The target is transcription initiation factor TFIID subunit 14 from Saccharomyces cerevisiae.

Target sequence: SVKGSVDLEKLAFGLTKLNEDDLVGVVQMVTDNKTPEMNVTNNVEEGEFIIDLYSLPEGLLKSLWDYVKKNT

Starting nanobody, numbered sequentially along the chain like the target: QVQLQESGGGLVQAGGSLRLSCAASERLDSGYRVGWFRQAPGREREFLAQISWSGGRTYYAESVKDRTTISRDNAKNTVYLEMNNLNADDTGIYFCAARELYFDGYLILRYYWGQGTQVTVSS

Co-folded model of the target and the binder:
């Protein structure tokens, strides 16, 4: 599916291919831009980070997509 | 739940090498990446190296890549870290971690951490 100009399935696939250093950047980007509408479980210190990509604002999705393209 | 046990830590002389082992409690599937992190007292946990279970693809932190090798033995369900030319800055607790990252309607990132093994570098 698509939200805004971002294909969420392609975004998800790209996110699963990121190396560890770049994945830290994704976690930081989502955490730094968290809003009440986002459905994110952020328990990285307990070993878990879960994102509902459909709940993310379009601007953040575009930023994540640009990040994935740059780093894959 | 995956349980990881590190071994091979201890006292090492400066200029020497370490070889750490990480044994998994169960067979890991192809969706995991297994890696090593370390933490010096008062500092944040630092990524060192990671190997993907499928294909054995390796990734190294830039700061250590010229002296570090990660490898695995599928038959023993074990991942190894070798690091050469040690110095005092390499002192810390070394952690093994297994990582899942996949999409099934949600993007899911999970880590399973070992308890850590102490490495101390002396002059």
């Amino acid at each position: 599916s698509v939200k805004g100009s971002v294909d969420l399935e392609k975004l998800a696939f790209g996110l699963t291919k990121l190396n560890e250093d770049d994945l830290v950047g994704v976690v930081q980007m989502v955490t730094d831009n968290k809003t009440p509408e986002m459905n994110v479980t952020n328990n990285v210190e307990e070993g878990e980070f879960i994102i509902d990509l459909y709940s993310l604002p379009e601007g953040l999705l575009k930023s994540l997509w640009d990040y994935v393209k740059k780093n894959t | 739940q995956v349980q990881l046990q590190e071994s091979g830590g201890g006292l090492v002389q400066a200029g020497g090498s370490l070889r750490l082992s990480c044994a998994a409690s169960e067979r890991l599937d192809s969706g995991y990446r297994v890696g090593w992190f370390r933490q010096a007292p008062g500092r944040e946990r630092e990524f060192l190296a990671q190997i993907s279970w499928s294909g054995g693809r390796t990734y190294y932190a830039e700061s250590v890549k010229d002296r570090t090798t990660i490898s695995r033995d599928n038959a023993k369900n074990t991942v190894y870290l070798e690091m050469n030319n040690l110095n005092a800055d390499d002192t810390g607790i070394y952690f093994c971690a297994a990582r899942e990252l996949y999409f099934d309607g949600y993007l899911i990132l999970r880590y399973y951490w070992g308890q850590g093994t102490q490495v101390t570098v002396s002059s």

All structures and outcomes here are computed predictions, and none has been tested by experiment.

The first mutant, Y59→W/F103→V, ranks lower than the starting nanobody, the initial baseline. In CDR2, Y59 rests against target N19, a contact tryptophan does not hold. In CDR3, F103 lies on target A12 and L53; the shorter valine keeps A12 and trades L53 for L15 and T16. Either lost contact could contribute.

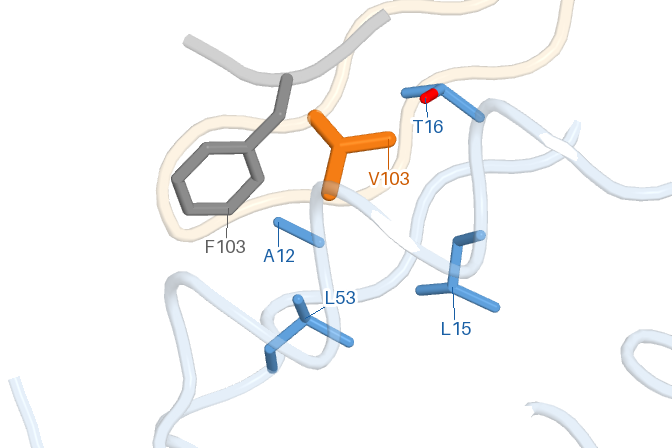
F103→V beside target A12, L15, T16 and L53, with the old side chain gray, the new one orange and target residues blue. Here and below, any dashes link polar atoms that lie close in one sampled model; the text follows the consensus of the predictions, so the two can differ.

For Q50→N/L109→F/Y111→V, the predicted effect is strongly negative. The complex cannot be modelled reliably, so only the old contacts offer clues. Q50 in CDR2 and Y111 in CDR3 hydrogen-bond to target E20, which asparagine may be too short to reach and valine has no side-chain donor for. Phenylalanine also adds bulk where L109, in CDR3, meets target L23 and F49.

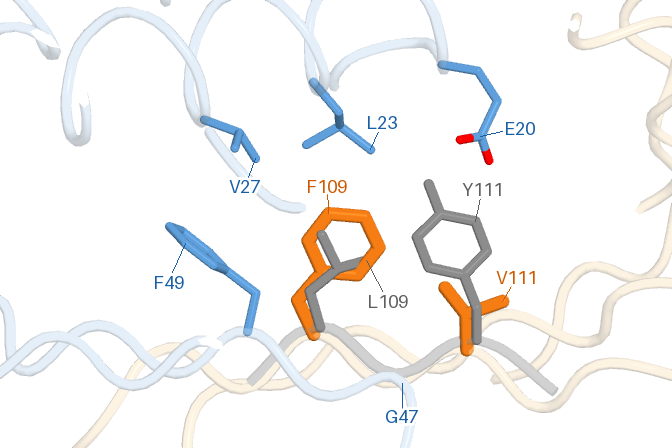
L109→F and Y111→V with target E20, L23, V27, G47 and F49.

Y102→N/L107→H, both in CDR3, ranks far lower, with no dependable binding geometry. Y102 only grazes target T16, whereas L107 sits against target L15 and I51 and pairs its backbone with I51. A polar histidine on that hydrophobic patch is the likelier problem.

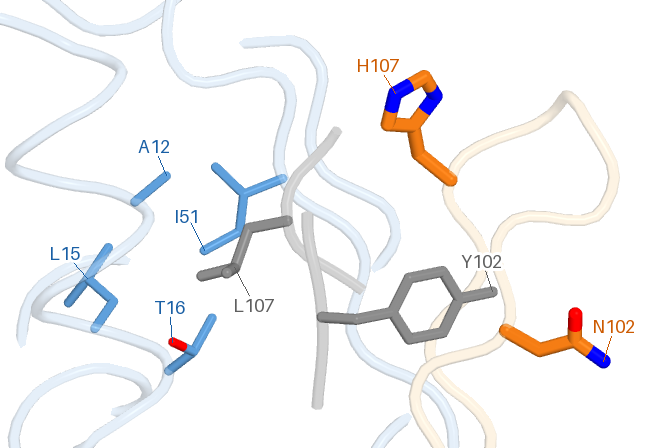
L107→H and Y102→N, overlaid on the baseline pose, near target A12, L15, T16 and I51.

Y59→N/L109→F is predicted to be severely damaging, and its placement is uncertain. Asparagine removes the ring that meets target N19. Phenylalanine again replaces the leucine beside target L23 and F49, making it a recurring suspect, though it is not tested alone.

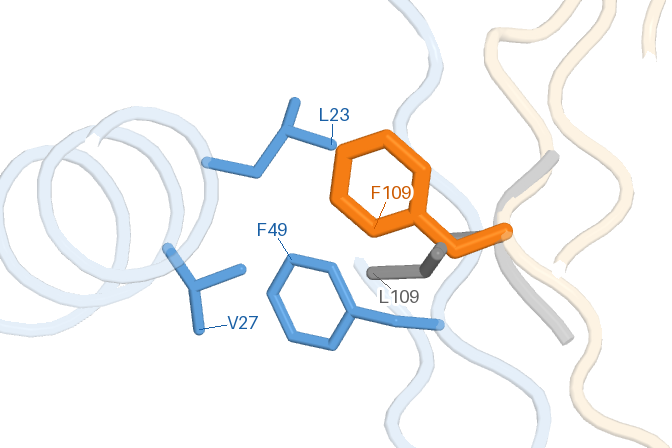
L109→F among target L23, V27 and F49.

Y59→W/F103→Y ranks higher and becomes the baseline. W59 again has no stable contact, but Y103 preserves the ring against target A12 and L53. Elsewhere, binder Q50 settles against target E20, while binder L109 slips off target L23. This mutant differs from the first only at 103, so tyrosine is favored over valine there, plausibly for its reach and flat surface.

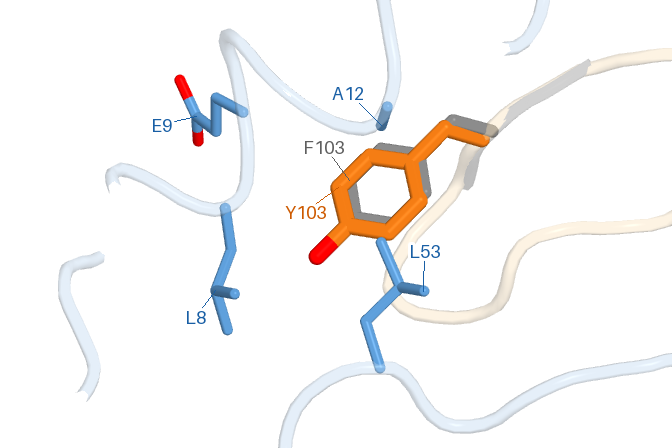
F103→Y alongside target L8, E9, A12 and L53.

The predicted effect of L101→T/I108→R, both in CDR3, is negative. L101 spans target T16 and L23, while threonine reaches only T16. Arginine keeps the contact of I108 with target I50, but brings a charge to a hydrophobic neighbor. Binder R33 and R99 gain hydrogen bonds to the target backbone, apparently without compensating.

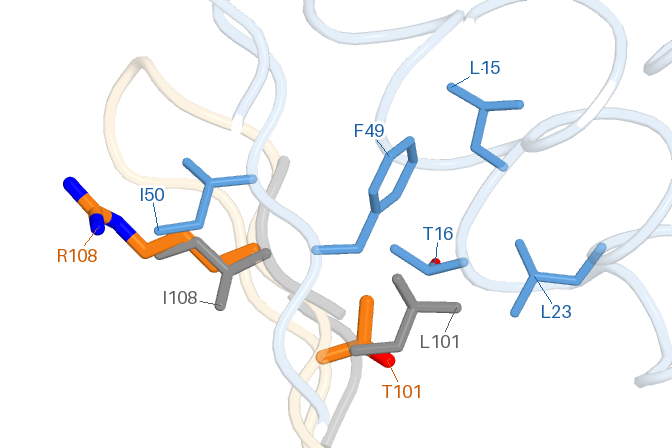
L101→T and I108→R with target L15, T16, L23, F49 and I50.

R33→Y/R99→T/Y103→I falls far below the baseline, and no trustworthy complex emerges. R33, in CDR1, only brushes target T16, K17 and L18. R99, in CDR3, forms a salt bridge with target E20 and leans on L23, roles a short, neutral threonine is unlikely to fill. Isoleucine also removes the ring facing target A12 and L53.

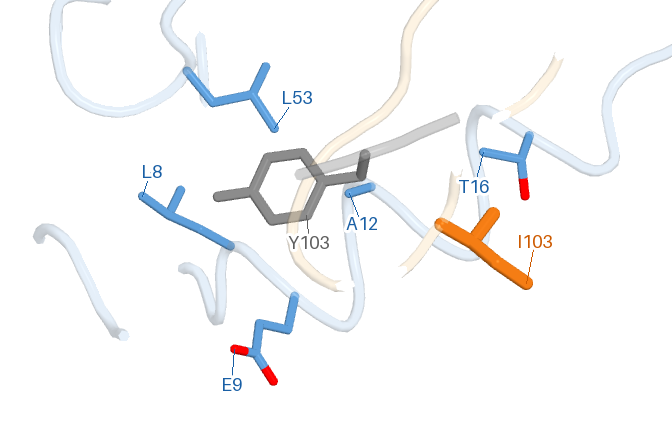
Y103→I, superimposed on the baseline pose, near target L8, E9, A12, T16 and L53.

Y103→K/L109→V is predicted to be very damaging, leaving the binding mode unresolved. Lysine puts a flexible, charged chain where a ring covered target A12 and L53. Valine shortens the side chain lying against target F49. Both could erode hydrophobic contact.

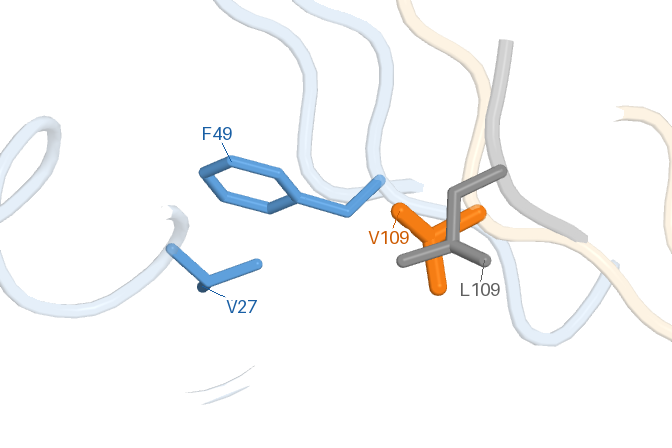
L109→V next to target V27 and F49.

L101→A/Y106→K/L107→F, all in CDR3, is predicted to be advantageous and is carried forward. F107 retains the leucine's contacts with target L15 and I51, including the backbone pairing, and extends to T16 and L53. K106 lies along target I50, I51 and D52 as tyrosine did, its charge perhaps suiting D52. A101 keeps target T16 but gives up L23, and binder R33 and R99 gain hydrogen bonds to the target backbone. Fuller hydrophobic coverage by F107 is a plausible explanation, but no mutation is isolated.

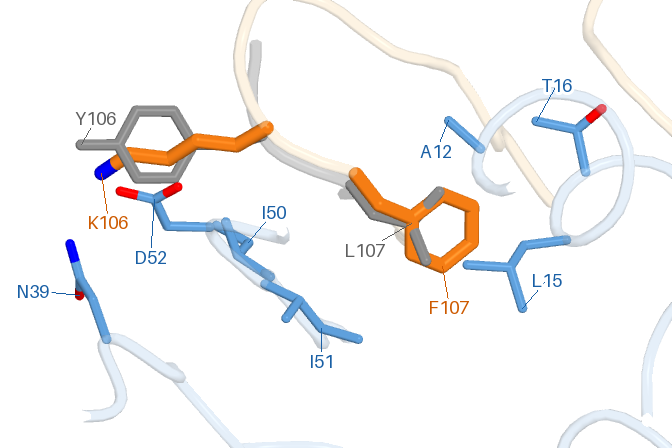
L107→F and Y106→K with target A12, L15, T16, N39, I50, I51 and D52.

F107→Y/L109→T ranks much lower. Y107 touches the same target residues as phenylalanine, but adds a hydroxyl in largely nonpolar surroundings. T109 keeps its backbone bond and contact with target F49 yet misses L23, which L109 reaches in this baseline. Binder K106 also loses target I51. Added polarity at either mutated site could be costly.

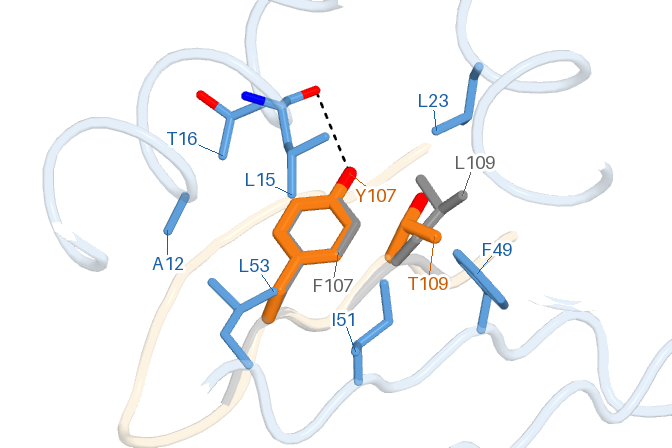
F107→Y and L109→T amid target A12, L15, T16, L23, F49, I51 and L53.

For S52→A/W59→Y, both in CDR2, the predicted effect is positive, making this the new baseline. The restored tyrosine rests on target N19, which tryptophan only skims, and binder R33 gains a hydrogen bond to N19. Neither serine nor alanine at 52 holds a contact, so the fit around N19 is the more evident explanation, though an indirect effect of A52 is possible.

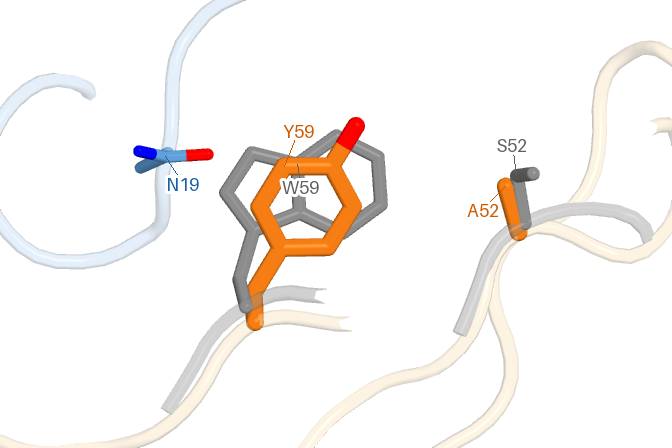
W59→Y and S52→A, with target N19.

G31→D/Y102→K is predicted to be tolerated, ranking about level, and the baseline stays. Position 31, in CDR1, has no lasting target contact with either residue, and lysine at 102 grazes target T16 just as tyrosine does. These peripheral sites seem able to accept charge.

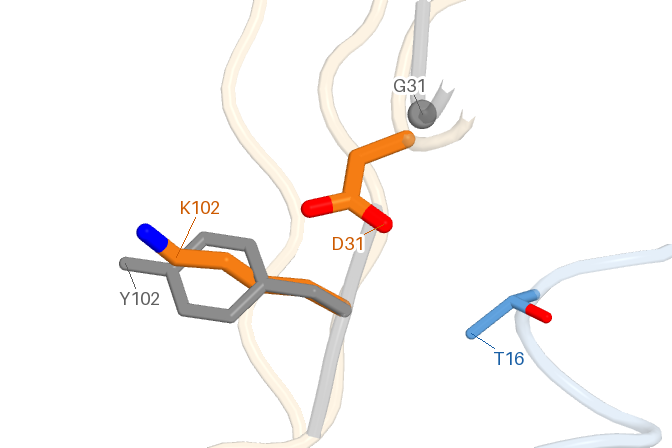
Y102→K and G31→D, with target T16.

L109→F/R110→E ranks far lower. In CDR3, R110 forms a salt bridge with target E48, and glutamate replaces that attraction with neighboring negative charges. F109 keeps target L23 and F49 and adds V27, but the interface shifts: binder Q50 and Y59 make new contacts, while the bonds from binder R99 to target E20 and binder R33 to target N19 disappear. Repulsion and extra bulk may both contribute.

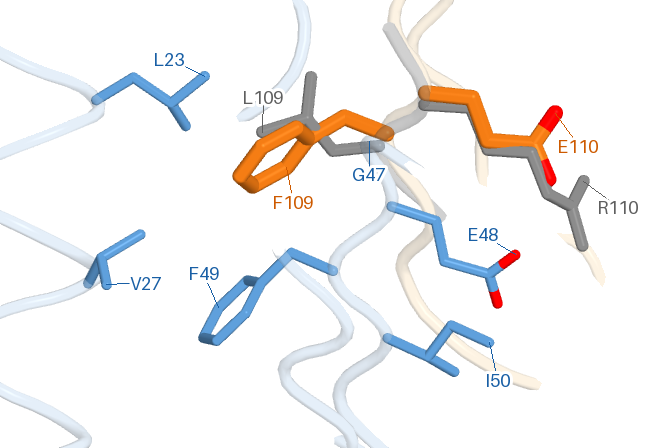
L109→F and R110→E with target L23, V27, G47, E48, F49 and I50.

G31→D/Y32→F/Y102→K leaves the ranking essentially unchanged and is not kept. D31 and K102 remain peripheral, and neither ring at CDR1 position 32 steadily engages the target. Against the earlier double mutant, removing the Y32 hydroxyl appears neutral.

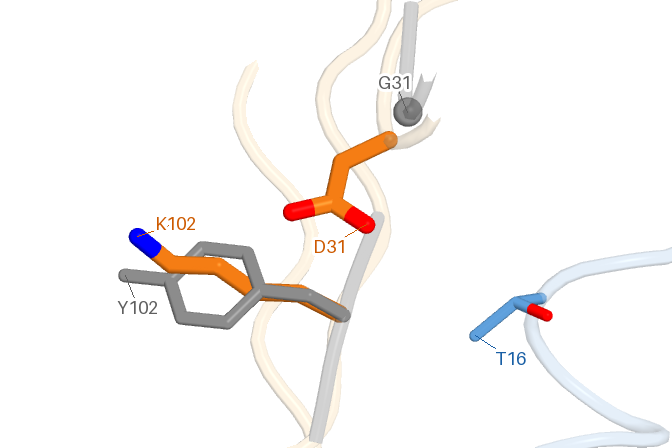
Y102→K and G31→D in the triple mutant, with target T16.

R33→K/Y59→F/Y111→G is predicted to be highly damaging. Lysine keeps the charge of R33 but loses its hydrogen bonds to target N19 and the K17 backbone, and F59 only skims N19. G111 still pairs with the backbone of target G47, but has no side chain to cover or hydrogen-bond to E20. Binder F47 also leaves E20, so the loss probably reflects a broadly thinned polar network.

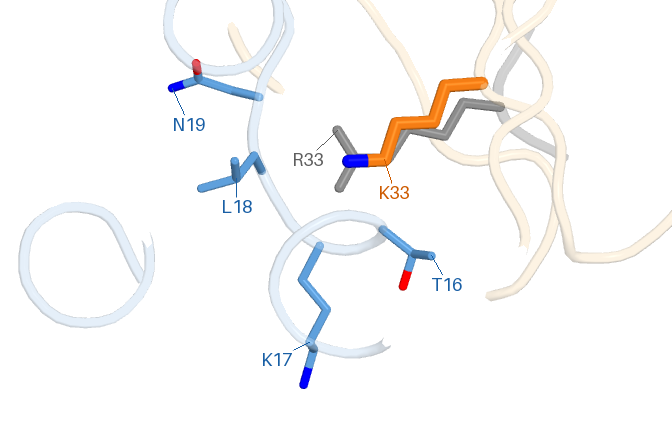
R33→K beside target T16, K17, L18 and N19.

With R33→P/L109→M, the predicted effect is sharply negative. Proline cannot donate the hydrogen bonds R33 makes to target K17 and N19, and may distort CDR1. Binder Q50 loses its bond to target E20, and binder R99 its bond to the target T16 backbone. Methionine preserves the leucine's contacts with target L23 and F49, which points toward proline without clearing M109.

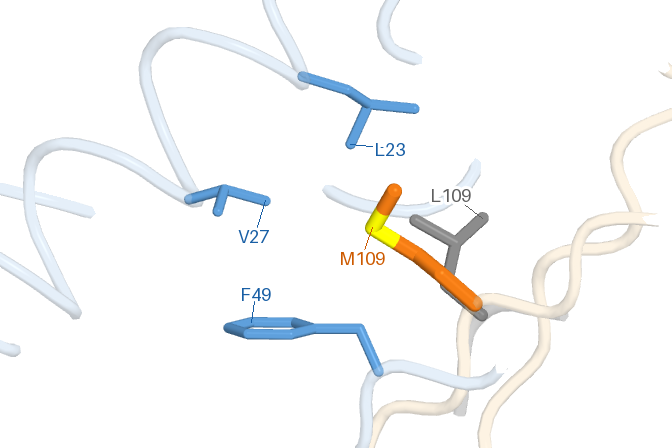
L109→M among target L23, V27 and F49.

The best design is the baseline reached with S52→A/W59→Y. It carries S52→A/L101→A/F103→Y/Y106→K/L107→F relative to the start, ranks far higher, and has a confidently predicted interface.

Final sequence: QVQLQESGGGLVQAGGSLRLSCAASERLDSGYRVGWFRQAPGREREFLAQIAWSGGRTYYAESVKDRTTISRDNAKNTVYLEMNNLNADDTGIYFCAAREAYYDGKFILRYYWGQGTQVTVSS

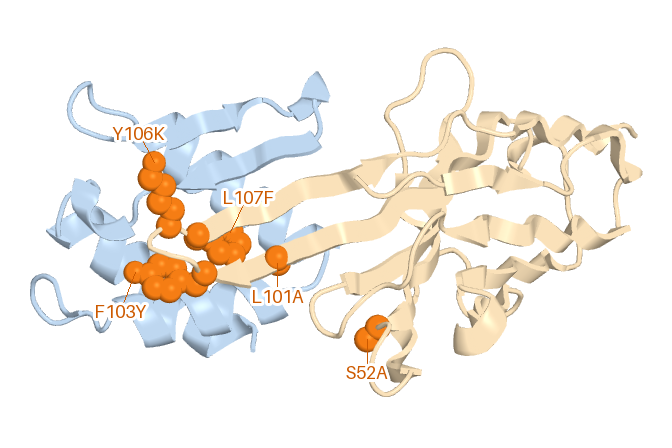
The final complex, with the target pale blue, the binder pale orange and side chains that differ from the start as orange spheres.

The predictions favor a CDR3 that runs along the target's strand, with binder 107, 109 and 111 pairing through their backbones with target I51, F49 and G47. Its side chains should cover the adjoining hydrophobic surface: tyrosine at 103 over target E9, A12 and L53, phenylalanine at 107 over target L15, T16, I51 and L53, and isoleucine at 108 on target I50. Leucine is the safest choice at 109, against target L23 and F49; every mutant replacing it ranks far lower, although each carries other mutations too.

On the polar side, the predictions favor surrounding target E20 with binder R99, Q50 and Y111, backed by framework F37 and F47. Binder R33 and Y59 suit target N19, and binder R110 complements target E48. Positions 31, 32 and 102 have latitude, and the best design accommodates alanine at 52 and 101 and lysine at 106. Since these mutations come in groups, the cautions are inferences: avoid non-aromatic residues at 103, polar ones at 107 and 109, a negative charge at 110, and removing the hydrogen-bond donors around target N19 and E20.